# A minibinder for a Zoogloea phosphate-binding protein

The starting design is an 86-residue helical minibinder with no dependable resting place on its target, a phosphate ABC transporter substrate-binding protein from Zoogloea sp. All structures and changes in binding described here are computed, and none has been observed experimentally.

Target sequence: MRLTDILCRLRKALPRALAPLVLLLAAHGAIAEEEMVVITNLENANAIDRAYVIKVYTGAVKGWPDGSPIFLLDYGQDSELRKIFYAKVIGKSPAAMRAIWSQNIFTGKAMPPRVTQEDNEMKRIVAGNRNAIGYIRASQIDRTIKVVDR

Starting design: SEKEKGREDKRREILLREIIKVAVLPYVRGEEVDEEKQEKEYEKLKKKLAKIDPKLVKNVEKLAEKVKNLTPSEAEEELLEFLEKN

This is the structural model for those sequences.
Amino acid sequence: MRLTDILCRLRKALPRALAPLVLLLAAHGAIAEEEMVVITNLENANAIDRAYVIKVYTGAVKGWPDGSPIFLLDYGQDSELRKIFYAKVIGKSPAAMRAIWSQNIFTGKAMPPRVTQEDNEMKRIVAGNRNAIGYIRASQIDRTIKVVDR
Amino acid sequence: SEKEKGREDKRREILLREIIKVAVLPYVRGEEVDEEKQEKEYEKLKKKLAKIDPKLVKNVEKLAEKVKNLTPSEAEEELLEFLEKN
Repeated sequence: MRLTDILCRLRKALPRALAPLVLLLAAHGAIAEEEMVVITNLENANAIDRAYVIKVYTGAVKGWPDGSPIFLLDYGQDSELRKIFYAKVIGKSPAAMRAIWSQNIFTGKAMPPRVTQEDNEMKRIVAGNRNAIGYIRASQIDRTIKVVDR
Repeated sequence: SEKEKGREDKRREILLREIIKVAVLPYVRGEEVDEEKQEKEYEKLKKKLAKIDPKLVKNVEKLAEKVKNLTPSEAEEELLEFLEKN
């Protein structure tokens, strides 16, 4: 009588204790897995790879392979999308990027990127400008823009 | 249309960057400035931008005045902050 009653009470309590932990882990995992993709205009025929993208975002190149000028887009310094993109795609810290762009501006090598505030604005500008390059979350891909090789 | 809005954004950006190049970058780079030549070009560019975005003209005028009294390092900080907001 007493042992079976105790075991029943303990089993009913276990599901309640585990539920909050599972929800917390699921939320963290979803955020950590967000993928950023580089986008270009549908009429832009230039083929570029990740190495070229890194050169673009560090200001090492200012033109497309066909010689046309690049219209370079970015998010603001406080953007979570920007943090993810630079860490995972460009492979440089915020401090390294600031130093690179300070040198570019000081020497006259390149102008800083145009800052946009939202994914939809980023897509709209890229969709409307043949020479534009930007980046968005993979979940935001649609038919108005082209994705550069991942 | 989305293409029309994109072309207006490109035109505004070109004019803004030309203004920065003429009126702001010399102070960021610590370069000597031919004030008469700079003023003539700057005024032409401001008139063009004012037809598209007169609020942006007011904001870039504030930047251009501010950087004249700053060190190159301070002027760079102000330029980067301006581009973040505009």

Each variant is made from the best design so far, the incumbent, and compared with it.

## L80→I

With L80→I in the binder's fourth helix, predicted binding to the target drops. Isoleucine keeps the hydrophobic bulk but branches closer to the backbone. Neither design settles into a reliable position, so no contact explains the loss. The starting design remains the incumbent.

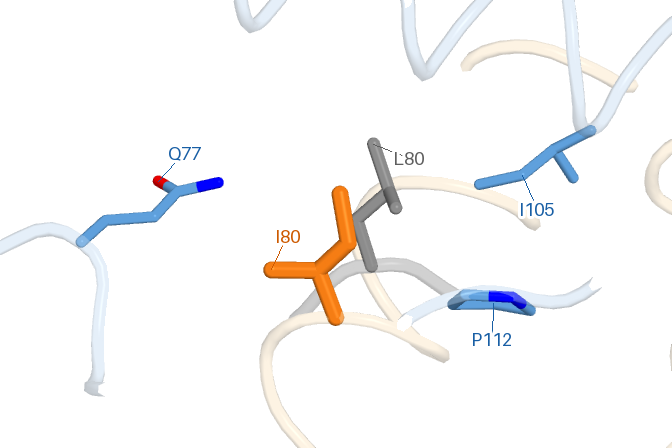
L80→I with target Q77, I105 and P112; close-ups show the old side chain in gray, the new one in orange and target residues in blue. In every panel, a dashed line is a polar contact in that particular model; the text counts only contacts that most of the models share.

## E13→F

Once E13→F is introduced in the first helix, the design becomes a weaker binder in the model. An aromatic ring replaces a carboxylate, but the binder's placement stays uncertain and offers no explanation. The edit is dropped.

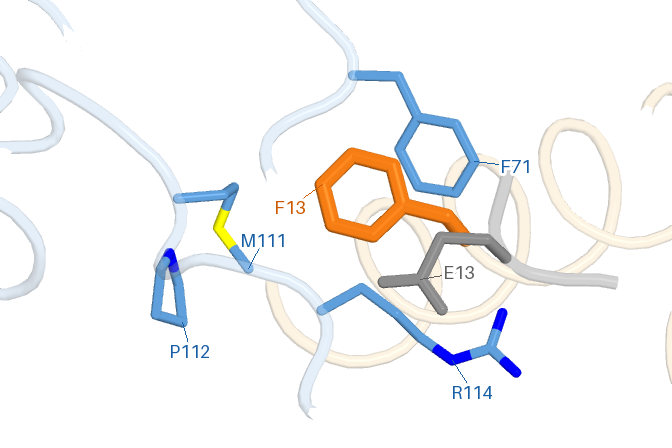
E13→F with target F71, M111, P112 and R114.

## R17→Y

Within the binder's first helix, R17→Y increases predicted affinity for the target. The design now takes a definite position, with Y17 resting against target M111 and P112. A flat ring plausibly suits these nonpolar loop residues better than a flexible, charged arginine does. This variant becomes the incumbent.

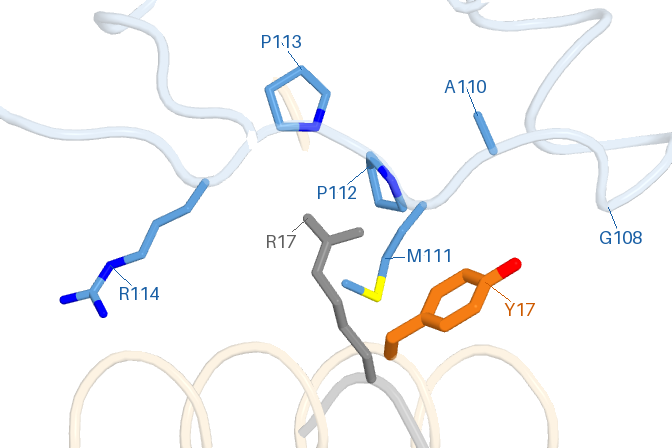
R17→Y with target G108, A110 and M111 through R114.

## G6→A

The next variant tries G6→A, and binding falls sharply, per the model. In the incumbent, G6 of the first helix grazes target G128 and N129; with alanine, the whole binder loses its defined position. So faint a contact does not explain so large a loss, which may reflect a fragile arrangement overall. Glycine stays.

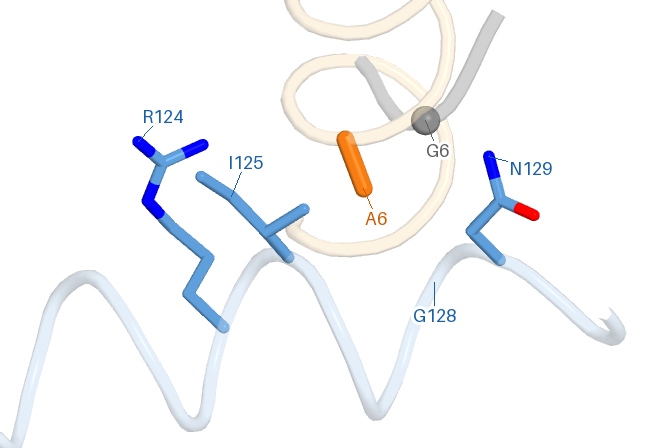
G6→A with target R124, I125, G128 and N129.

## V28→I

Once V28→I is introduced, the design is predicted to be a weaker binder. V28, in the first helix, lies against target F106, whereas the isoleucine variant cannot be placed reliably. The extra carbon may be awkward to fit beside that ring, though no contact confirms this. Valine is retained.

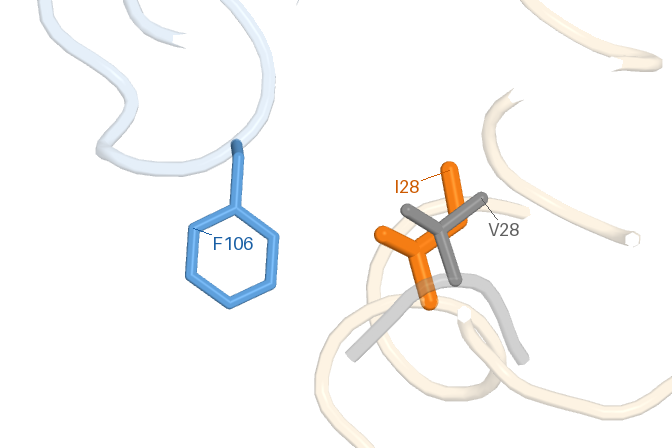
V28→I with target F106.

## D9→Q

The D9→Q edit greatly decreases the binder's computed affinity. D9, in the first helix, forms salt bridges with target R114 and R124, makes a backbone hydrogen bond to R114, and lies against F71 and I125. With neutral glutamine, no clear binding position survives. This incumbent seems to lean on the charge pairing, and D9 stays.

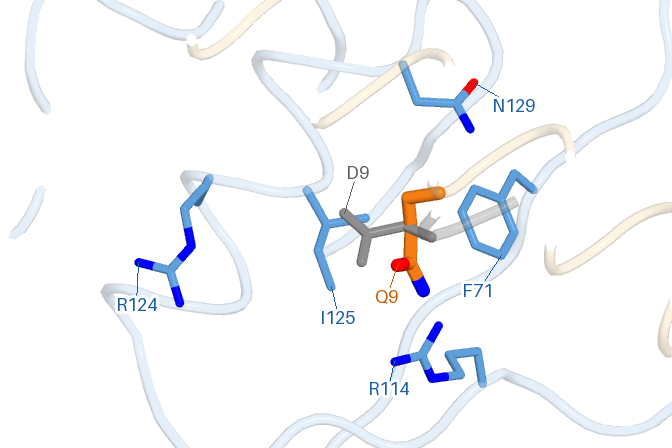
D9→Q with target F71, R114, R124, I125 and N129.

## L25→V

With L25→V, modelled binding drops steeply. L25, in the first helix, only brushes target I105, yet the valine variant has no settled position. Valine is shorter and less suited to helices, but the contacts do not account for a loss this large. The incumbent stands.

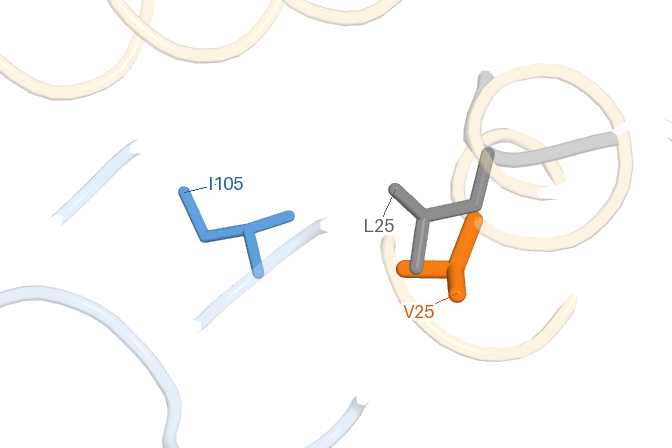
L25→V with target I105.

## E13→Q

Once E13→Q is introduced, the design becomes a tighter binder by prediction. Glutamate lies against target F71 and R114. Glutamine keeps those contacts, reaches M111, and hydrogen-bonds to the backbone of P112 and P113. The likely reason is that an amide can donate hydrogen bonds to exposed carbonyls, which a carboxylate cannot. Q13 joins Y17 in the incumbent.

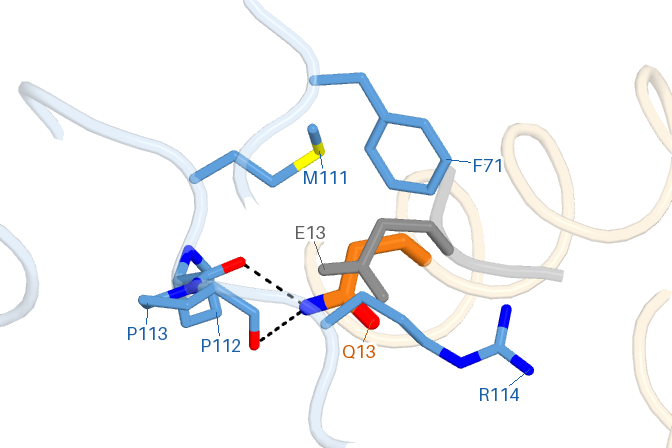
E13→Q with target F71, M111, P112, P113 and R114.

## E81→D

In the binder's fourth helix, E81→D raises expected affinity. Glutamate only skims target Q77 and R98, whereas aspartate forms a salt bridge with R98. Since the charge is unchanged, the gain probably comes from geometry, with the shorter side chain holding its carboxylate where the arginine can meet it. D81 is carried forward.

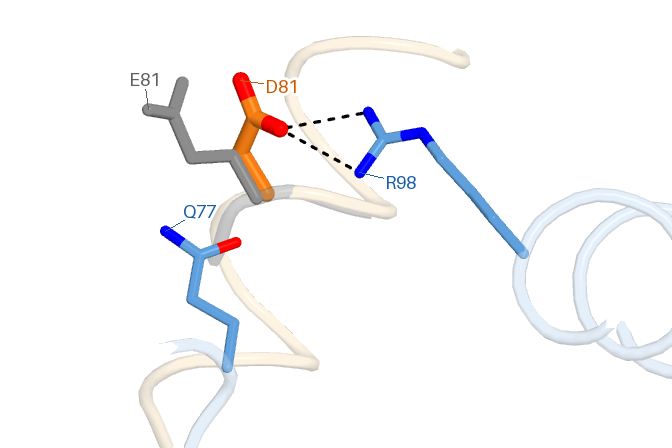
E81→D with target Q77 and R98.

## K5→R, D9→A, Y17→Q and N86→Q

This variant tries K5→R, D9→A, Y17→Q and N86→Q together, and binding falls far, per the model. Binder position 5 loosens its contact with target R124, and A9 cannot form the salt bridges to R114 and R124. Q17 touches M111 but no longer P112, while Q86, at the chain's end, remains peripheral.

The binder's unedited Q13 also loses its hydrogen bonds to the target loop, although I20 gains contact with M111. The loss cannot be assigned to any one edit, and none is kept.

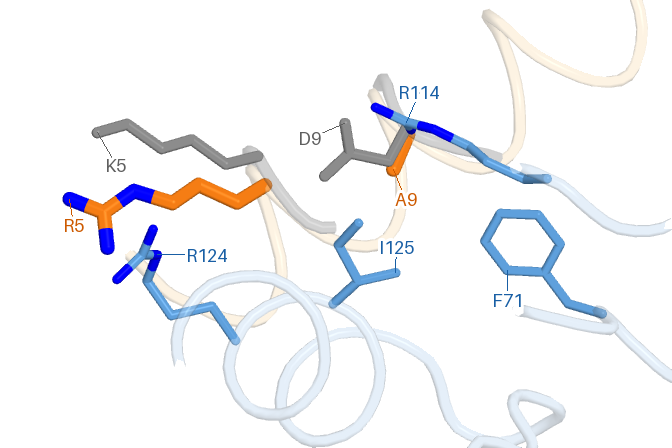
D9→A and K5→R with target F71, R114, R124 and I125.

## K10→P

Once K10→P is introduced in the first helix, the modelled binder is neither clearly tighter nor weaker. Proline gives up lysine's contact with target F71, and binder D9 loses its salt bridges and backbone hydrogen bond. Binder E8 instead meets F71, pairs with R114 and makes a backbone hydrogen bond to N129. Proline may distort the helix so that one acid stands in for another. The incumbent keeps K10.

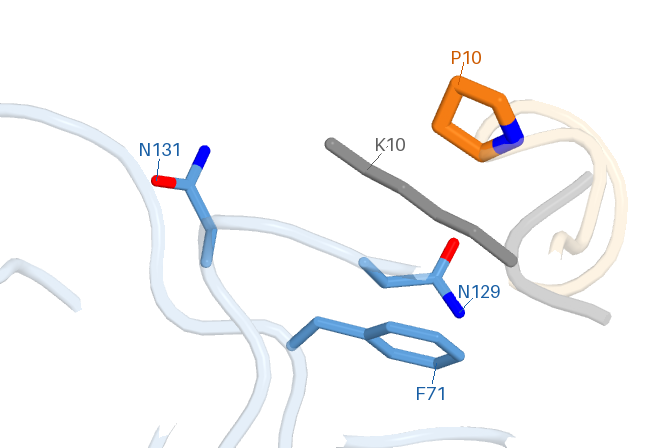
K10→P with target F71, N129 and N131.

## R7→Q, R12→V, L25→A and D81→Q

Together, R7→Q, R12→V, L25→A and D81→Q greatly decrease predicted affinity. Binder position 7 stays marginal near target N129. V12 removes a positive charge from beside target R114 but also most of the contact there. A25 no longer reaches I105, and Q81 forfeits the salt bridge to R98. That bridge is a plausible contributor, given the gain from E81→D, but it is not isolated here. All four edits are discarded.

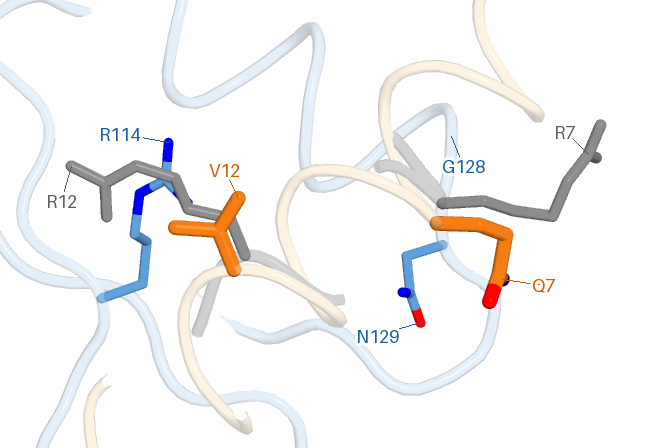
R12→V and R7→Q with target R114, G128 and N129.

## D9→V

With D9→V alone, computed binding drops sharply. Valine lies against target F71, R114 and I125, but the salt bridges to R114 and R124 and the backbone hydrogen bond disappear. In this setting, nonpolar contact apparently fails to repay the polar interactions it displaces. The incumbent is unchanged.

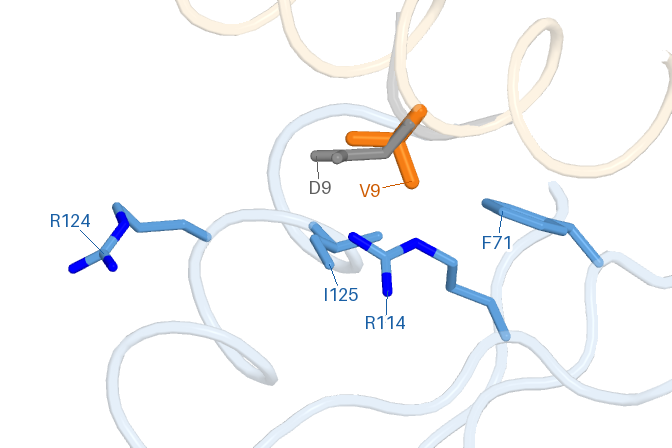
D9→V with target F71, R114, R124 and I125.

## E2→D, G6→F, Q13→F and N86→H

Once E2→D, G6→F, Q13→F and N86→H are introduced, the design is predicted to be a much weaker binder. D2 loses a faint contact with target R124, and H86 still just brushes V115. F6 spreads over R124, I125 and G128 without glycine's backbone hydrogen bond to N129. F13 covers target M111 through R114 but cannot make glutamine's hydrogen bonds.

Binder D9 also loses its hold on R124 and I125 and its backbone bond to R114. The rings may crowd out polar contacts, though individual effects cannot be separated. The set is dropped.

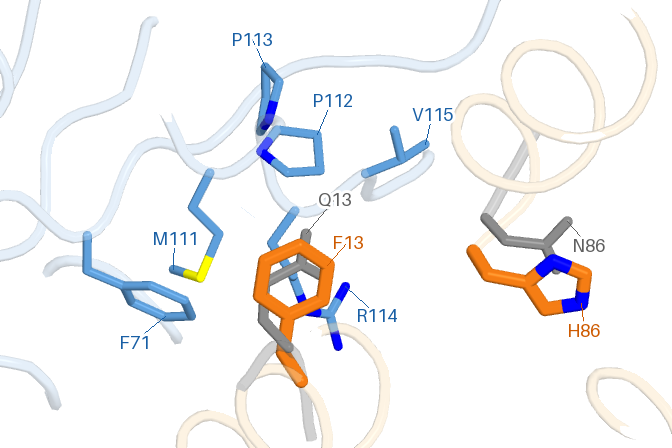
Q13→F and N86→H with target F71 and M111 through V115.

## G6→A

On the present incumbent, G6→A leaves predicted affinity essentially unaltered. Alanine preserves the backbone hydrogen bond to target N129 and rests its methyl group against G128. The same edit was very costly before Q13 and D81 arrived, which suggests that a better-anchored binder tolerates it. With no clear gain, glycine stays.

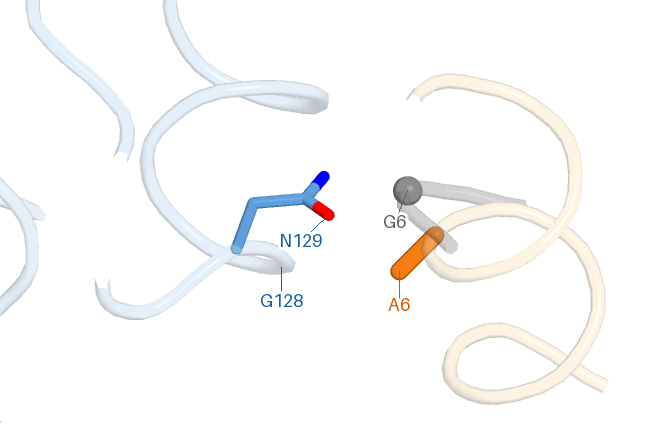
G6→A with target G128 and N129.

## L83→Q

The next variant tries L83→Q in the fourth helix, and binding drops, per the model. Both side chains lie against target I105 and P112, so the partners do not change. Those partners are nonpolar, and glutamine probably pays for shedding water from its amide without gaining a hydrogen bond in return. Leucine is retained.

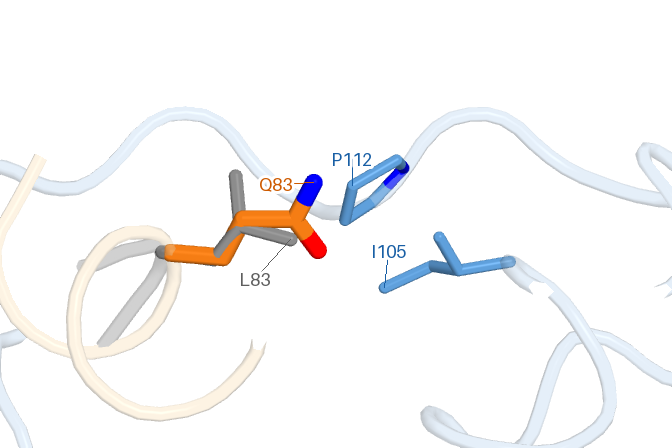
L83→Q with target I105 and P112.

## E2→A, Q13→M, Y17→F and N86→D

Once E2→A, Q13→M, Y17→F and N86→D are introduced, the design becomes a far weaker binder in the model. It no longer has a reliable position. Methionine lacks the amide with which Q13 bonds to the backbone of target P112 and P113, and phenylalanine lacks the hydroxyl of Y17. Binder E2 and N86 had only glancing contacts. The lost amide is a reasonable suspect, but it is not tested alone. No edit is kept.

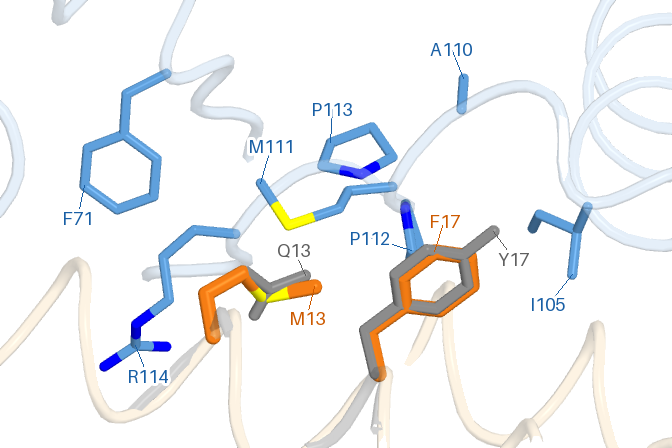
Q13→M and Y17→F with target F71, I105 and A110 through R114.

## L25→V

Within the current binder, L25→V makes little difference to expected affinity. The light touch on target I105 disappears at no evident cost. As with G6→A, an edit that upset an earlier incumbent is now tolerated, suggesting that the earlier loss reflected that design's fragility more than an essential contact. L25 stays.

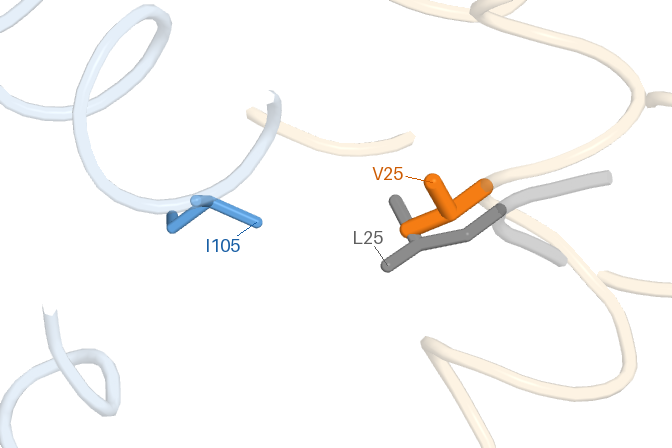
L25→V with target I105.

## G6→A, D9→V, Y27→H and E76→L

With G6→A, D9→V, Y27→H and E76→L combined, predicted binding rises. A6 rests against target G128 and keeps the backbone hydrogen bond to N129. V9 contacts R114 and I125 without aspartate's salt bridges, and position 27 makes no lasting target contact before or after. In the fourth helix, L76 trades glutamate's hydrogen bond to target S102 for close contact with S102 and I105.

Unedited binder residues adjust as well. L80 reaches target I105, K10 reaches N129, and Y17 gains a hydrogen bond to the P112 backbone. Q13 gives up its own bond there and its contact with M111, and R12 eases away from R114.

Alone, G6→A was neutral and D9→V very costly, so the gain presumably involves Y27→H, E76→L or an interplay among the edits. The enlarged hydrophobic patch around target I105 is an attractive explanation, but no variant isolates it. All four edits enter the incumbent.

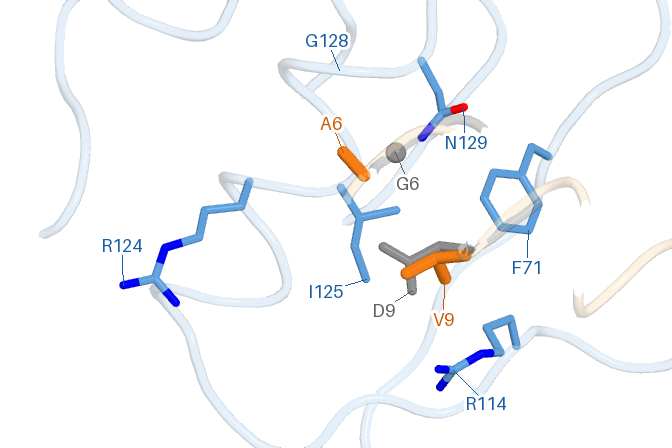
D9→V and G6→A with target F71, R114, R124, I125, G128 and N129.

## The resulting design

This last variant is the best overall, with a confidently modelled interface and predicted binding far stronger than at the start. It carries G6→A, D9→V, E13→Q, R17→Y, Y27→H, E76→L and E81→D.

Final design: SEKEKAREVKRRQILLYEIIKVAVLPHVRGEEVDEEKQEKEYEKLKKKLAKIDPKLVKNVEKLAEKVKNLTPSEALEELLDFLEKN

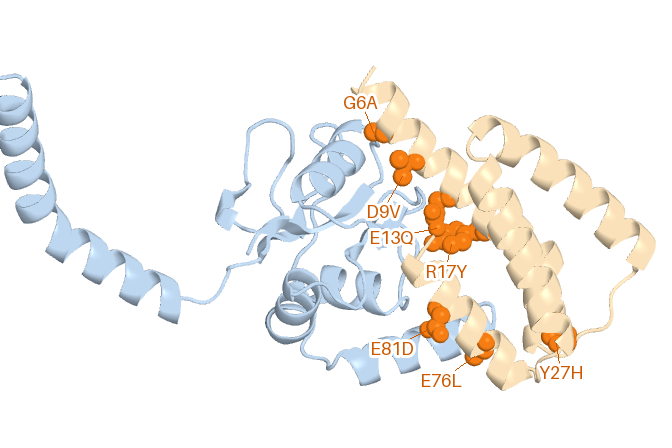
The final complex, with the target in pale blue, the binder in pale orange and side chains that differ from the start as orange spheres.

## What the target wants

The predictions favor a binder that lays its first helix along the target's M111–R114 stretch and its fourth against the helix bearing R98, S102 and I105. In the first helix, they favor glutamine at 13 and tyrosine at 17, side chains that combine close contact with hydrogen bonding. In the final model, Q13 meets target F71 and bonds to R114, while Y17 covers M111 and bonds to the P112 backbone. Binder I20 adds contact with M111, and R29 bonds to the backbone of F106 and T107.

In the fourth helix, the predictions favor leucines at 76, 80 and 83 over target S102, I105 and P112, although L76 is never tested alone. Acidic residues complement the neighboring arginines: binder E77 and D81 pair with target R98, and binder E84 with target R82. At 81, aspartate is preferred to glutamate.

Other preferences depend on context. Position 6, beside target G128, accommodates glycine or, in later designs, alanine. Position 9 favors aspartate facing target R114 and R124 in single edits, yet accepts valine in the final combination.

The predictions argue against a polar side chain at 83, a purely hydrophobic one at 13, and removing the acid at 9 without compensating changes. An edit's result on one incumbent is an uncertain guide to its result on another.